Side-chain replacements in a minibinder for an Imm33-like protein

The target is an Imm33-like domain-containing protein, and the sequence shown may be one domain of it.

Target sequence: MNERQRLICERYDLAPQAPEPMIALATGSLAQSPIYGTRVELPENGTISWFIHCGEHSTAVDFYQPLCTEHLLELLPEVIDYLYLPSGTRFIIDRDGHEDVWQDPE

Starting binder sequence: MRKYTAKEFLEIVTEELLKKFEGILELAKADLDKLDPSITVKIKEKYANDVIDVLQELGDKYNVEAIWFILQLSEDKIAINIGAIPLN

The predicted pose of the binder on its target:
Amino acid sequence: MNERQRLICERYDLAPQAPEPMIALATGSLAQSPIYGTRVELPENGTISWFIHCGEHSTAVDFYQPLCTEHLLELLPEVIDYLYLPSGTRFIIDRDGHEDVWQDPE
Amino acid sequence: MRKYTAKEFLEIVTEELLKKFEGILELAKADLDKLDPSITVKIKEKYANDVIDVLQELGDKYNVEAIWFILQLSEDKIAINIGAIPLN
Repeated sequence: MNERQRLICERYDLAPQAPEPMIALATGSLAQSPIYGTRVELPENGTISWFIHCGEHSTAVDFYQPLCTEHLLELLPEVIDYLYLPSGTRFIIDRDGHEDVWQDPE
Repeated sequence: MRKYTAKEFLEIVTEELLKKFEGILELAKADLDKLDPSITVKIKEKYANDVIDVLQELGDKYNVEAIWFILQLSEDKIAINIGAIPLN
């Protein structure tokens, strides 16, 4: 966890949670805005908690792809600072510096 | 034991899943020539744990961590998106 990731968790008073080695990313959406992230609670034996897309969401079976978390540095660096936010987090960020981070209601 | 790439592992997974679930599983997509290879299969939800058991068994056999997430397609059908992380 780097300093920026720690500061984001601190800003929202949330305990940091390490991301899994892979996330789900809608790689076909990367040119769009804003950037949406949702971190679900892992199901039993689950392996991916982060679902990230840009712009309009789709329910297509192939909208998201599993992707090594470290590859986000090249593909979507804007989300790196947010990856330690815990399960239940949603964010909306845009490329102009606007940031909305919140927890899903139980 | 030699090391298997994510692509090689997912090729093995594809072959085994189509064999073991013949007539009930559909290979919906295979993106094997990418930096992060993946496959997507469709099946009735009631077989989800059977598919996951095969993924874990193959992962243990070839020393690869199988990665998946599930999307609900209808009341009784799902898609399973499958990736892989080779282990040392």

All structures and outcomes here are computed rather than measured, coming from predicted complexes scored where the two proteins meet.

Problem 1. The starting binder is the first working design. Its L35, in a loop, rests on target H71, and its L71, in strand 3, rests on target V61. What follows from L to F at position 35 together with L to M at position 71?

Solution. The variant ranks lower, so both leucines stay. F35 still meets H71, but M71 only grazes target F51 and V61. Looser packing by the flexible methionine may be the cost, though the round cannot separate the replacements.

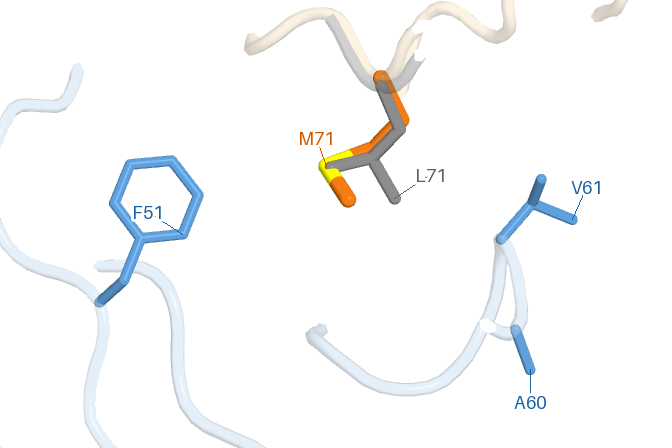
L to M at binder position 71 beside target F51, A60 and V61, with the old side chain gray, the new one orange and target residues blue. Dashes in these pictures mark polar contacts in a single prediction; the discussion ignores those that don't recur across predictions.

Problem 2. Binder K29, in strand 1, lies against target D62 and forms a salt bridge with it. How does K to R at position 29 compare?

Solution. The two are about level by the score, and lysine stays. R29 touches D62 without the salt bridge, which suggests that the bridge is dispensable, at least while a long, positive side chain remains.

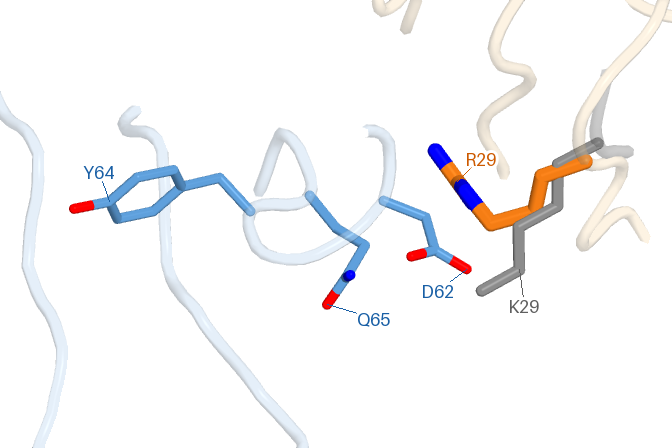
K to R at binder position 29, with target D62, Y64 and Q65.

Problem 3. Binder A66, in strand 3, just brushes target T47. What does A to L at position 66 do?

Solution. It underperforms by a wide margin in silico and is dropped. L66 finds no stable contact with the target, and binder D36 stops packing on target C68. The extra bulk may shift the binder's fold or seating.

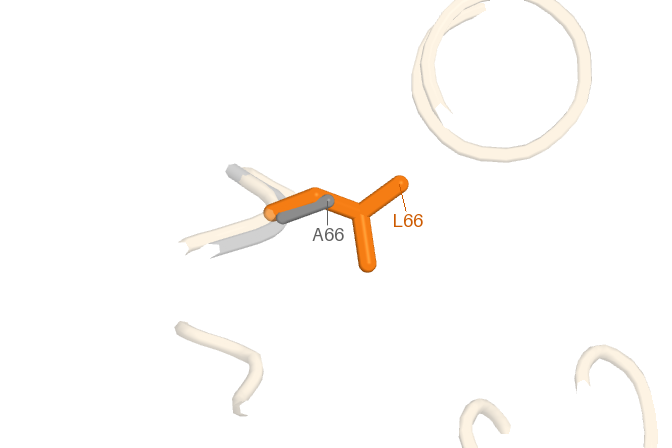
A to L at binder position 66, with no target residue near enough to be drawn.

Problem 4. Binder F69, in strand 3, nestles among target A24, I48, F51, Y64, Q65 and P66. How does F to M at position 69 fare?

Solution. The variant is far less likely to bind, by the model, so phenylalanine stays. M69 reaches the same residues, and binder N81 even gains a hydrogen bond to the backbone of target Y64. A broad, rigid ring probably fills this largely hydrophobic pocket better than a thin, flexible chain.

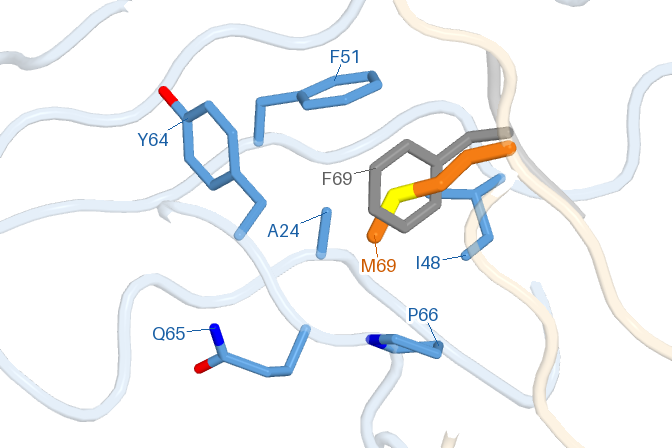
F to M at binder position 69, amid target A24, I48, F51, Y64, Q65 and P66.

Problem 5. Binder D36, in a loop, packs against target L67, C68 and H71, hydrogen bonding to H71 and the C68 backbone. Binder I67, in strand 3, lies on target M22, T47 and I48. What comes of D to E at position 36 with I to T at position 67?

Solution. The pair is inferior by the score and is set aside. E36 keeps the aspartate's contacts, but neighbouring binder L35 leaves H71, and the smaller T67 reaches only M22. Either loss could contribute.

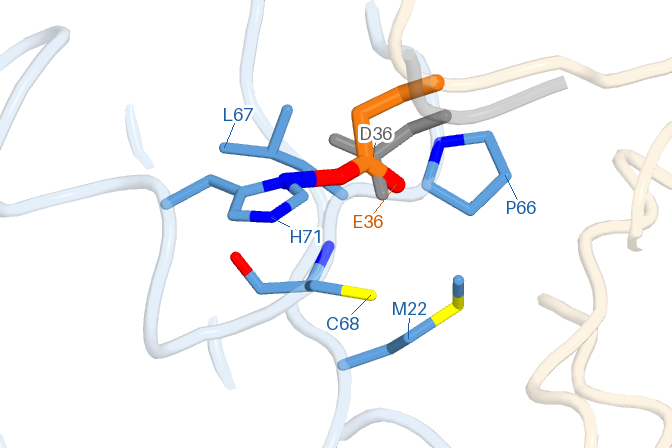
D to E at binder position 36, with target M22, P66, L67, C68 and H71.

Problem 6. In binder strand 4, A79 sits against target V61 and A84 skims target M22. What is the effect of A to V at position 79 plus A to L at position 84?

Solution. This variant ranks much lower, and both alanines remain. The larger side chains find no new partners, while binder D36 loses its packing on target C68. One or both positions may lack room for a branched side chain.

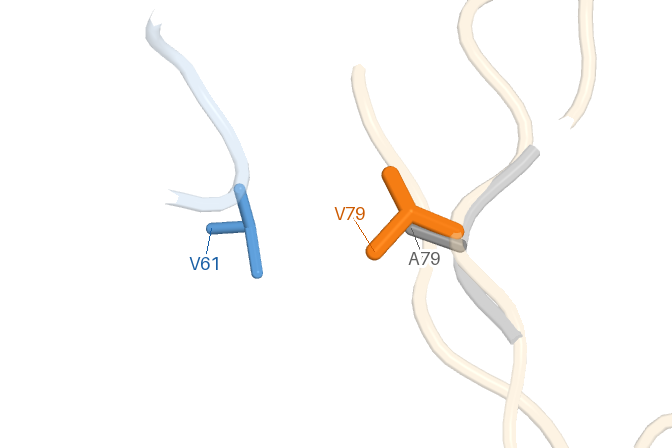
A to V at binder position 79, beside target V61.

Problem 7. Binder K29 pairs with target D62, and binder A84 lightly touches target M22. Where does K to H at position 29 with A to I at position 84 rank?

Solution. It ranks far below the working design and is discarded. H29 touches D62 without a salt bridge, and I84 still only skims M22. Binder I67 gains target P66 and binder N81 hydrogen bonds to the backbone of target V61 and Y64, but binder D36 stops packing on target C68. Bulk at position 84, shared with the previous round, may be shifting the pose, though it is never tested alone.

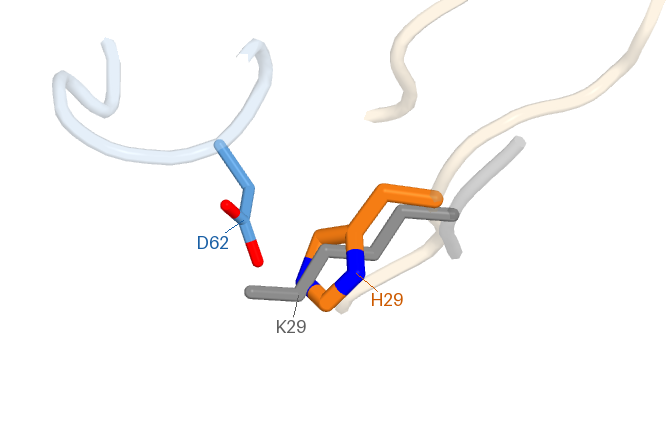
K to H at binder position 29, beside target D62.

Problem 8. Binder K29 bridges to target D62, and binder F69 occupies the pocket lined by target I48, F51 and Y64. What happens with K to Q at position 29 and F to M at position 69?

Solution. The combination is far inferior by the score, and neither replacement is kept. Q29 hardly reaches D62, and M69 misses F51, although binder N81 again bonds to the Y64 backbone. Methionine alone already causes a large drop, so this says little about glutamine.

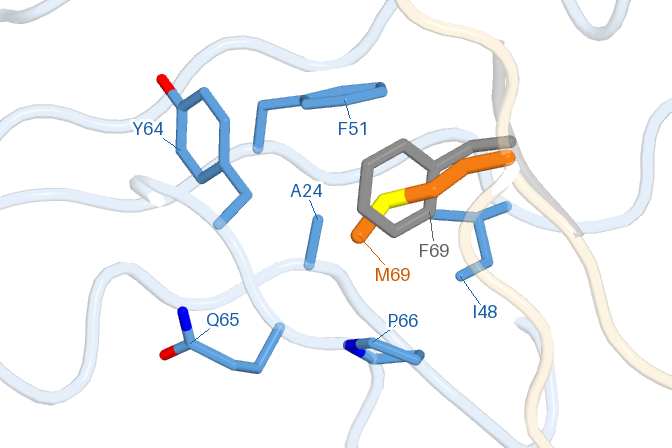
F to M at binder position 69, with target A24, I48, F51, Y64, Q65 and P66.

Problem 9. Binder K29 offers a positive charge to target D62, while binder K42, in strand 2, leans on target V61. What results from K to E at position 29 and K to Y at position 42?

Solution. The variant underperforms in silico, so both lysines stay. Y42 keeps the V61 contact, but E29 puts a negative charge near the negative D62. Repulsion is a plausible cause, though the tyrosine may share responsibility.

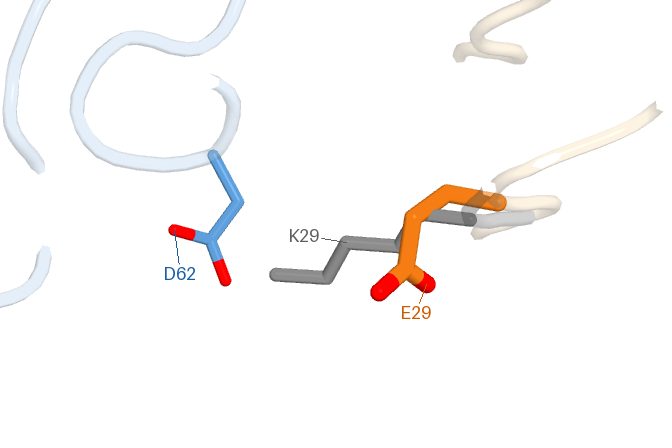
K to E at binder position 29, next to target D62.

Problem 10. Binder D36 hydrogen bonds to target H71 and the backbone of target C68. How does D to R at position 36 fare?

Solution. The model makes this variant much less likely to bind, and it is dropped. No reliable placement on the target emerges, so its contacts cannot be read. A long, positive hydrogen-bond donor is presumably a poor substitute for a short, negative acceptor here.

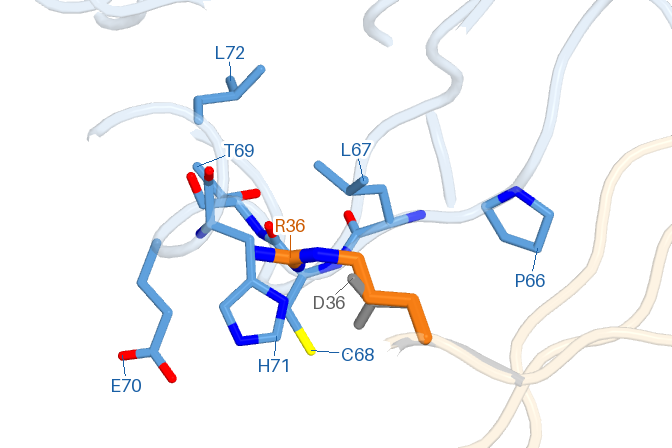
D to R at binder position 36, overlaid on the earlier design's pose, with target P66 through L72.

Problem 11. Binder F69 packs among target A24, I48, F51, Y64, Q65 and P66. What does F to K at position 69 do?

Solution. It ranks far lower and is not kept. Again the prediction cannot settle on a trustworthy pose. Lysine gives up the ring and would bring a charge among mostly nonpolar side chains, which is likely to be costly.

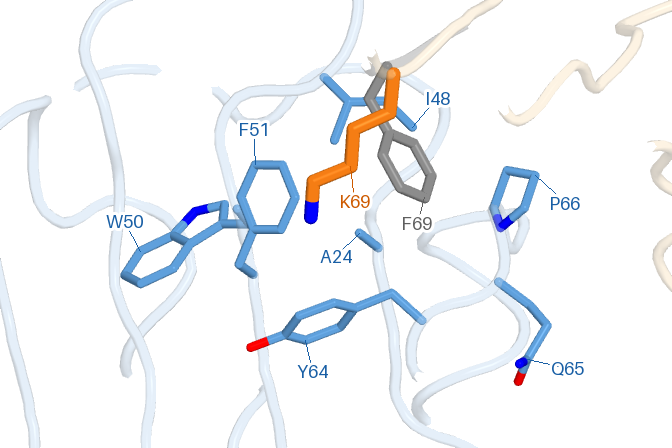
K in place of F at binder position 69, overlaid on the earlier design's pose, with target A24, I48, W50, F51, Y64, Q65 and P66.

Problem 12. Binder D36 sits against target L67, C68 and H71. What is the effect of D to E at position 36 on its own?

Solution. By the score it is far inferior, so aspartate stays. E36 keeps the packing and hydrogen bonds, but binder L35 again loses H71. The extra methylene may displace the loop. The contacts do not explain why the drop is milder when threonine at position 67 accompanies it.

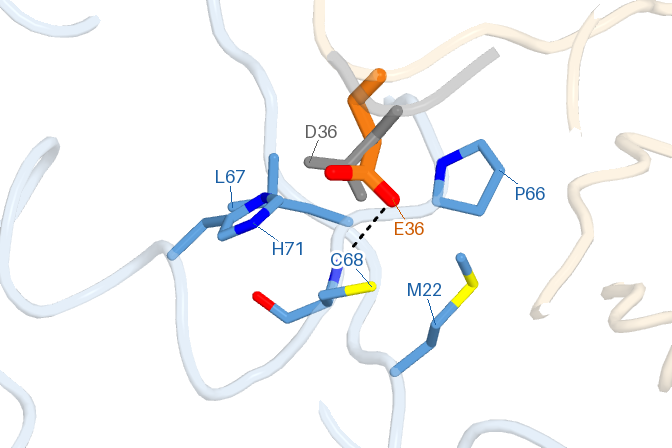
D to E at binder position 36, near target M22, P66, L67, C68 and H71.

Problem 13. In binder strand 3, F69 fills its pocket and L71 rests on target V61. How does F to M at position 69 with L to F at position 71 compare?

Solution. The pair underperforms badly in silico and is set aside. M69 retains the pocket contacts, while F71 trades V61 for target F51 and Y64. A ring added nearby apparently cannot make up for the one removed at position 69.

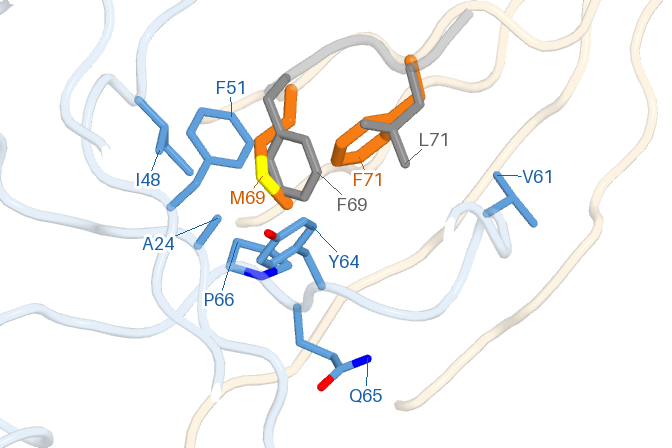
F to M at binder position 69 and L to F at position 71, with target A24, I48, F51, V61, Y64, Q65 and P66.

Problem 14. Binder D36 presents a carboxylate to target H71 and the C68 backbone. What follows from D to N at position 36?

Solution. The variant ranks much lower, leaving the working design unchanged. N36 keeps the hydrogen bonds but packs only against target L67. Asparagine has aspartate's size without its charge, and glutamate has the charge with extra length, so the site seems to need both shortness and negative charge.

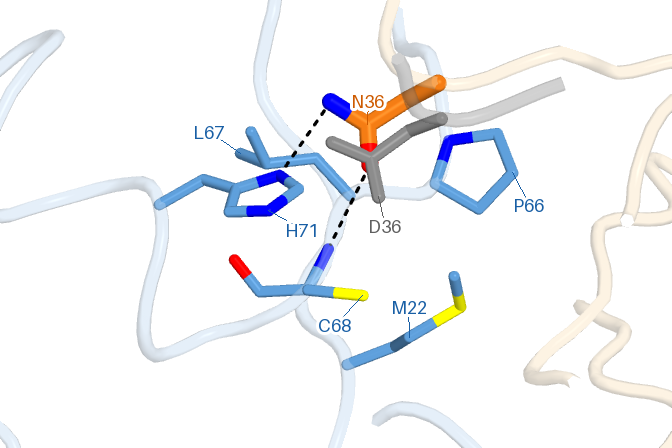
D to N at binder position 36, with target M22, P66, L67, C68 and H71.

Problem 15. Binder L73, in strand 3, lies on target V61, and binder I82, in strand 4, grazes target P66. What comes of L to F at position 73 with I to A at position 82?

Solution. The variant outperforms the working design in silico and takes its place, carrying both replacements forward. F73 packs on V61, A82 still grazes P66, and binder N81 gains a hydrogen bond to the V61 backbone. The ring may cover the valine better, or the alanine may let strand 4 settle closer; neither is tested alone.

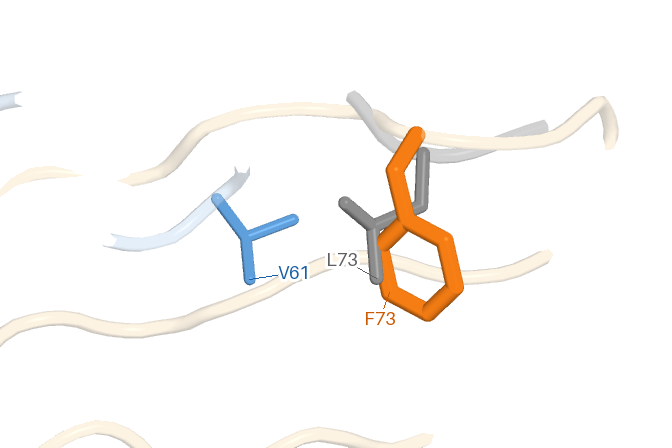
L to F at binder position 73, beside target V61.

Problem 16. In the new working design, binder I67 touches target M22, T47 and I48. How does I to F at position 67 fare?

Solution. It is superior by the score and becomes the working design. F67 keeps those neighbours and extends to target P21, while binder I85 gains packing on target C68. Aromatic rings sit well against proline and methionine, so the wider coverage may be one way to suit this patch.

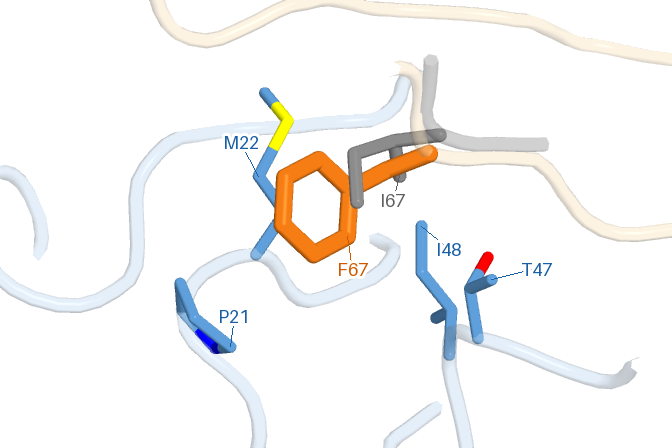
I to F at binder position 67, with target P21, M22, T47 and I48.

Problem 17. Binder L35 rests on target H71. What does L to R at position 35 do?

Solution. The ranking is essentially unchanged, and leucine stays. R35 packs on H71, hydrogen bonds to it and forms a salt bridge with target E74. The cost of shedding water and immobilizing a flexible side chain may cancel these polar gains.

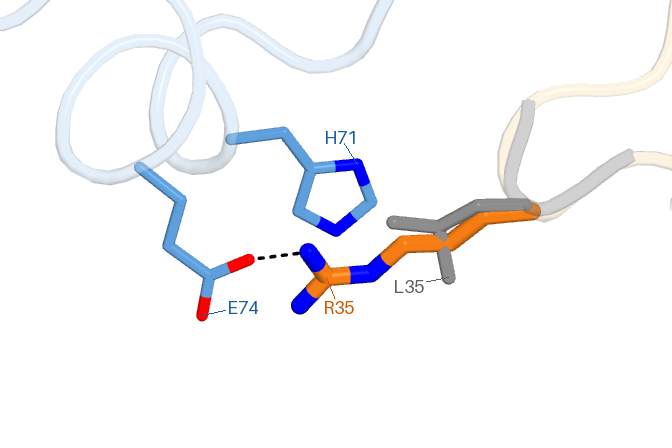
L to R at binder position 35, with target H71 and E74.

Problem 18. Binder F69 remains among target A24, I48, F51, Y64, Q65 and P66. Where does F to W at position 69 rank?

Solution. It ranks about level, so phenylalanine is retained. W69 meets the same residues. Binder I52 and W68 gain packing on target N45, and W68 forms a backbone-to-backbone hydrogen bond with target T47, while binder F67 loses T47. The pocket appears to accept either aromatic side chain.

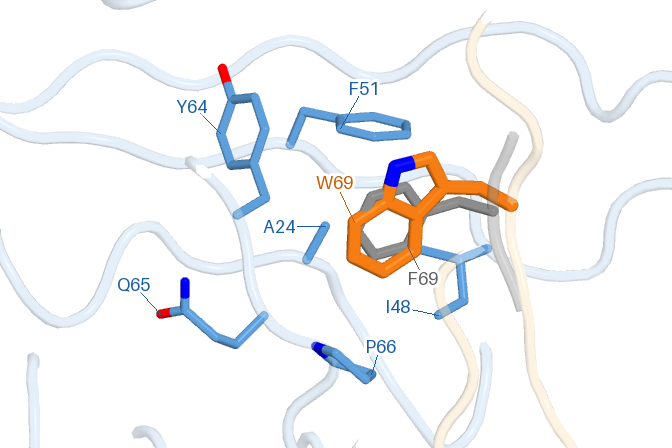
F to W at binder position 69, amid target A24, I48, F51, Y64, Q65 and P66.

Problem 19. Binder F67 covers target P21, M22, T47 and I48. What is the effect of F to D at position 67?

Solution. The variant is about as likely to bind, by the model, and F67 stays. D67 loses P21 but keeps the other neighbours and hydrogen bonds to T47. Binder E65 picks up P21, binder I52 reaches target N45, and binder W68 pairs its backbone with that of T47, while binder D36 stops packing on target C68. These gains may offset the lost ring, so the position need not be hydrophobic.

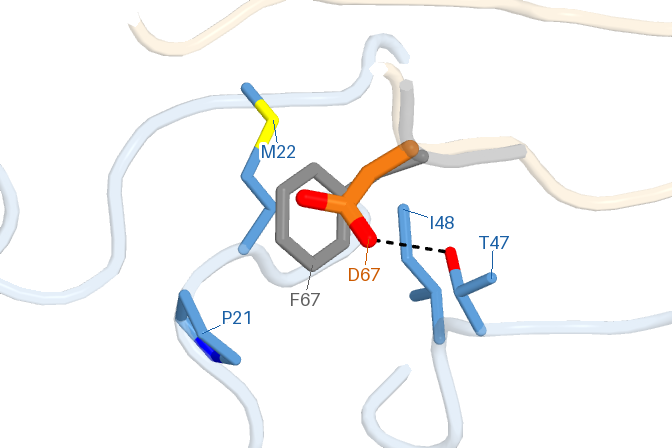
F to D at binder position 67, with target P21, M22, T47 and I48.

The best design overall comes from round 16 and carries L to F at position 73, I to A at position 82 and I to F at position 67. It ranks far higher than the start, with a confidently predicted interface.

Final binder sequence: MRKYTAKEFLEIVTEELLKKFEGILELAKADLDKLDPSITVKIKEKYANDVIDVLQELGDKYNVEAFWFILQFSEDKIAINAGAIPLN

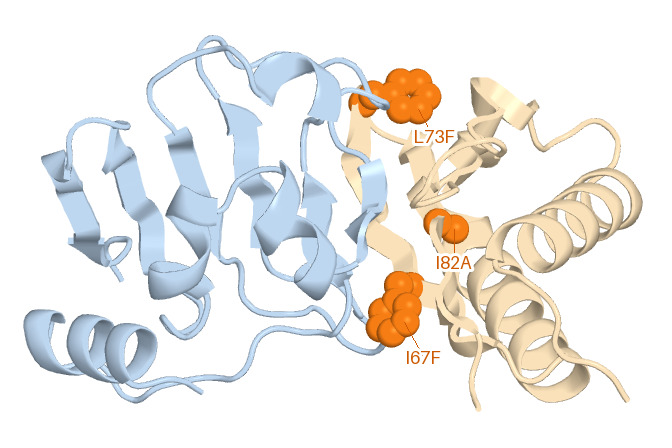
The whole final complex, with the target pale blue, the binder pale orange and the side chains that differ from the start as orange spheres.

The predictions favor a binder built around positions 69 and 36. Position 69 calls for an aromatic side chain, phenylalanine or tryptophan, in the pocket around target I48, F51 and Y64; methionine and lysine are heavily penalized. Position 36 calls for aspartate against target C68 and H71, where even glutamate and asparagine rank far lower.

Around these anchors, the model favors phenylalanine at binder position 73, on target V61, together with alanine at position 82. At position 67, phenylalanine ranks above isoleucine, and aspartate does about as well with a hydrogen bond to target T47. Position 35 accepts leucine or arginine beside target H71, and position 29 accepts lysine or arginine beside target D62.

The predictions argue against leucine at binder position 66 and, less certainly because they come only in pairs, against larger side chains at positions 79 and 84 or a negative charge at position 29. Keeping or adding contacts is no guarantee of a higher rank: the size, shape and charge of the side chain making them appear to matter too.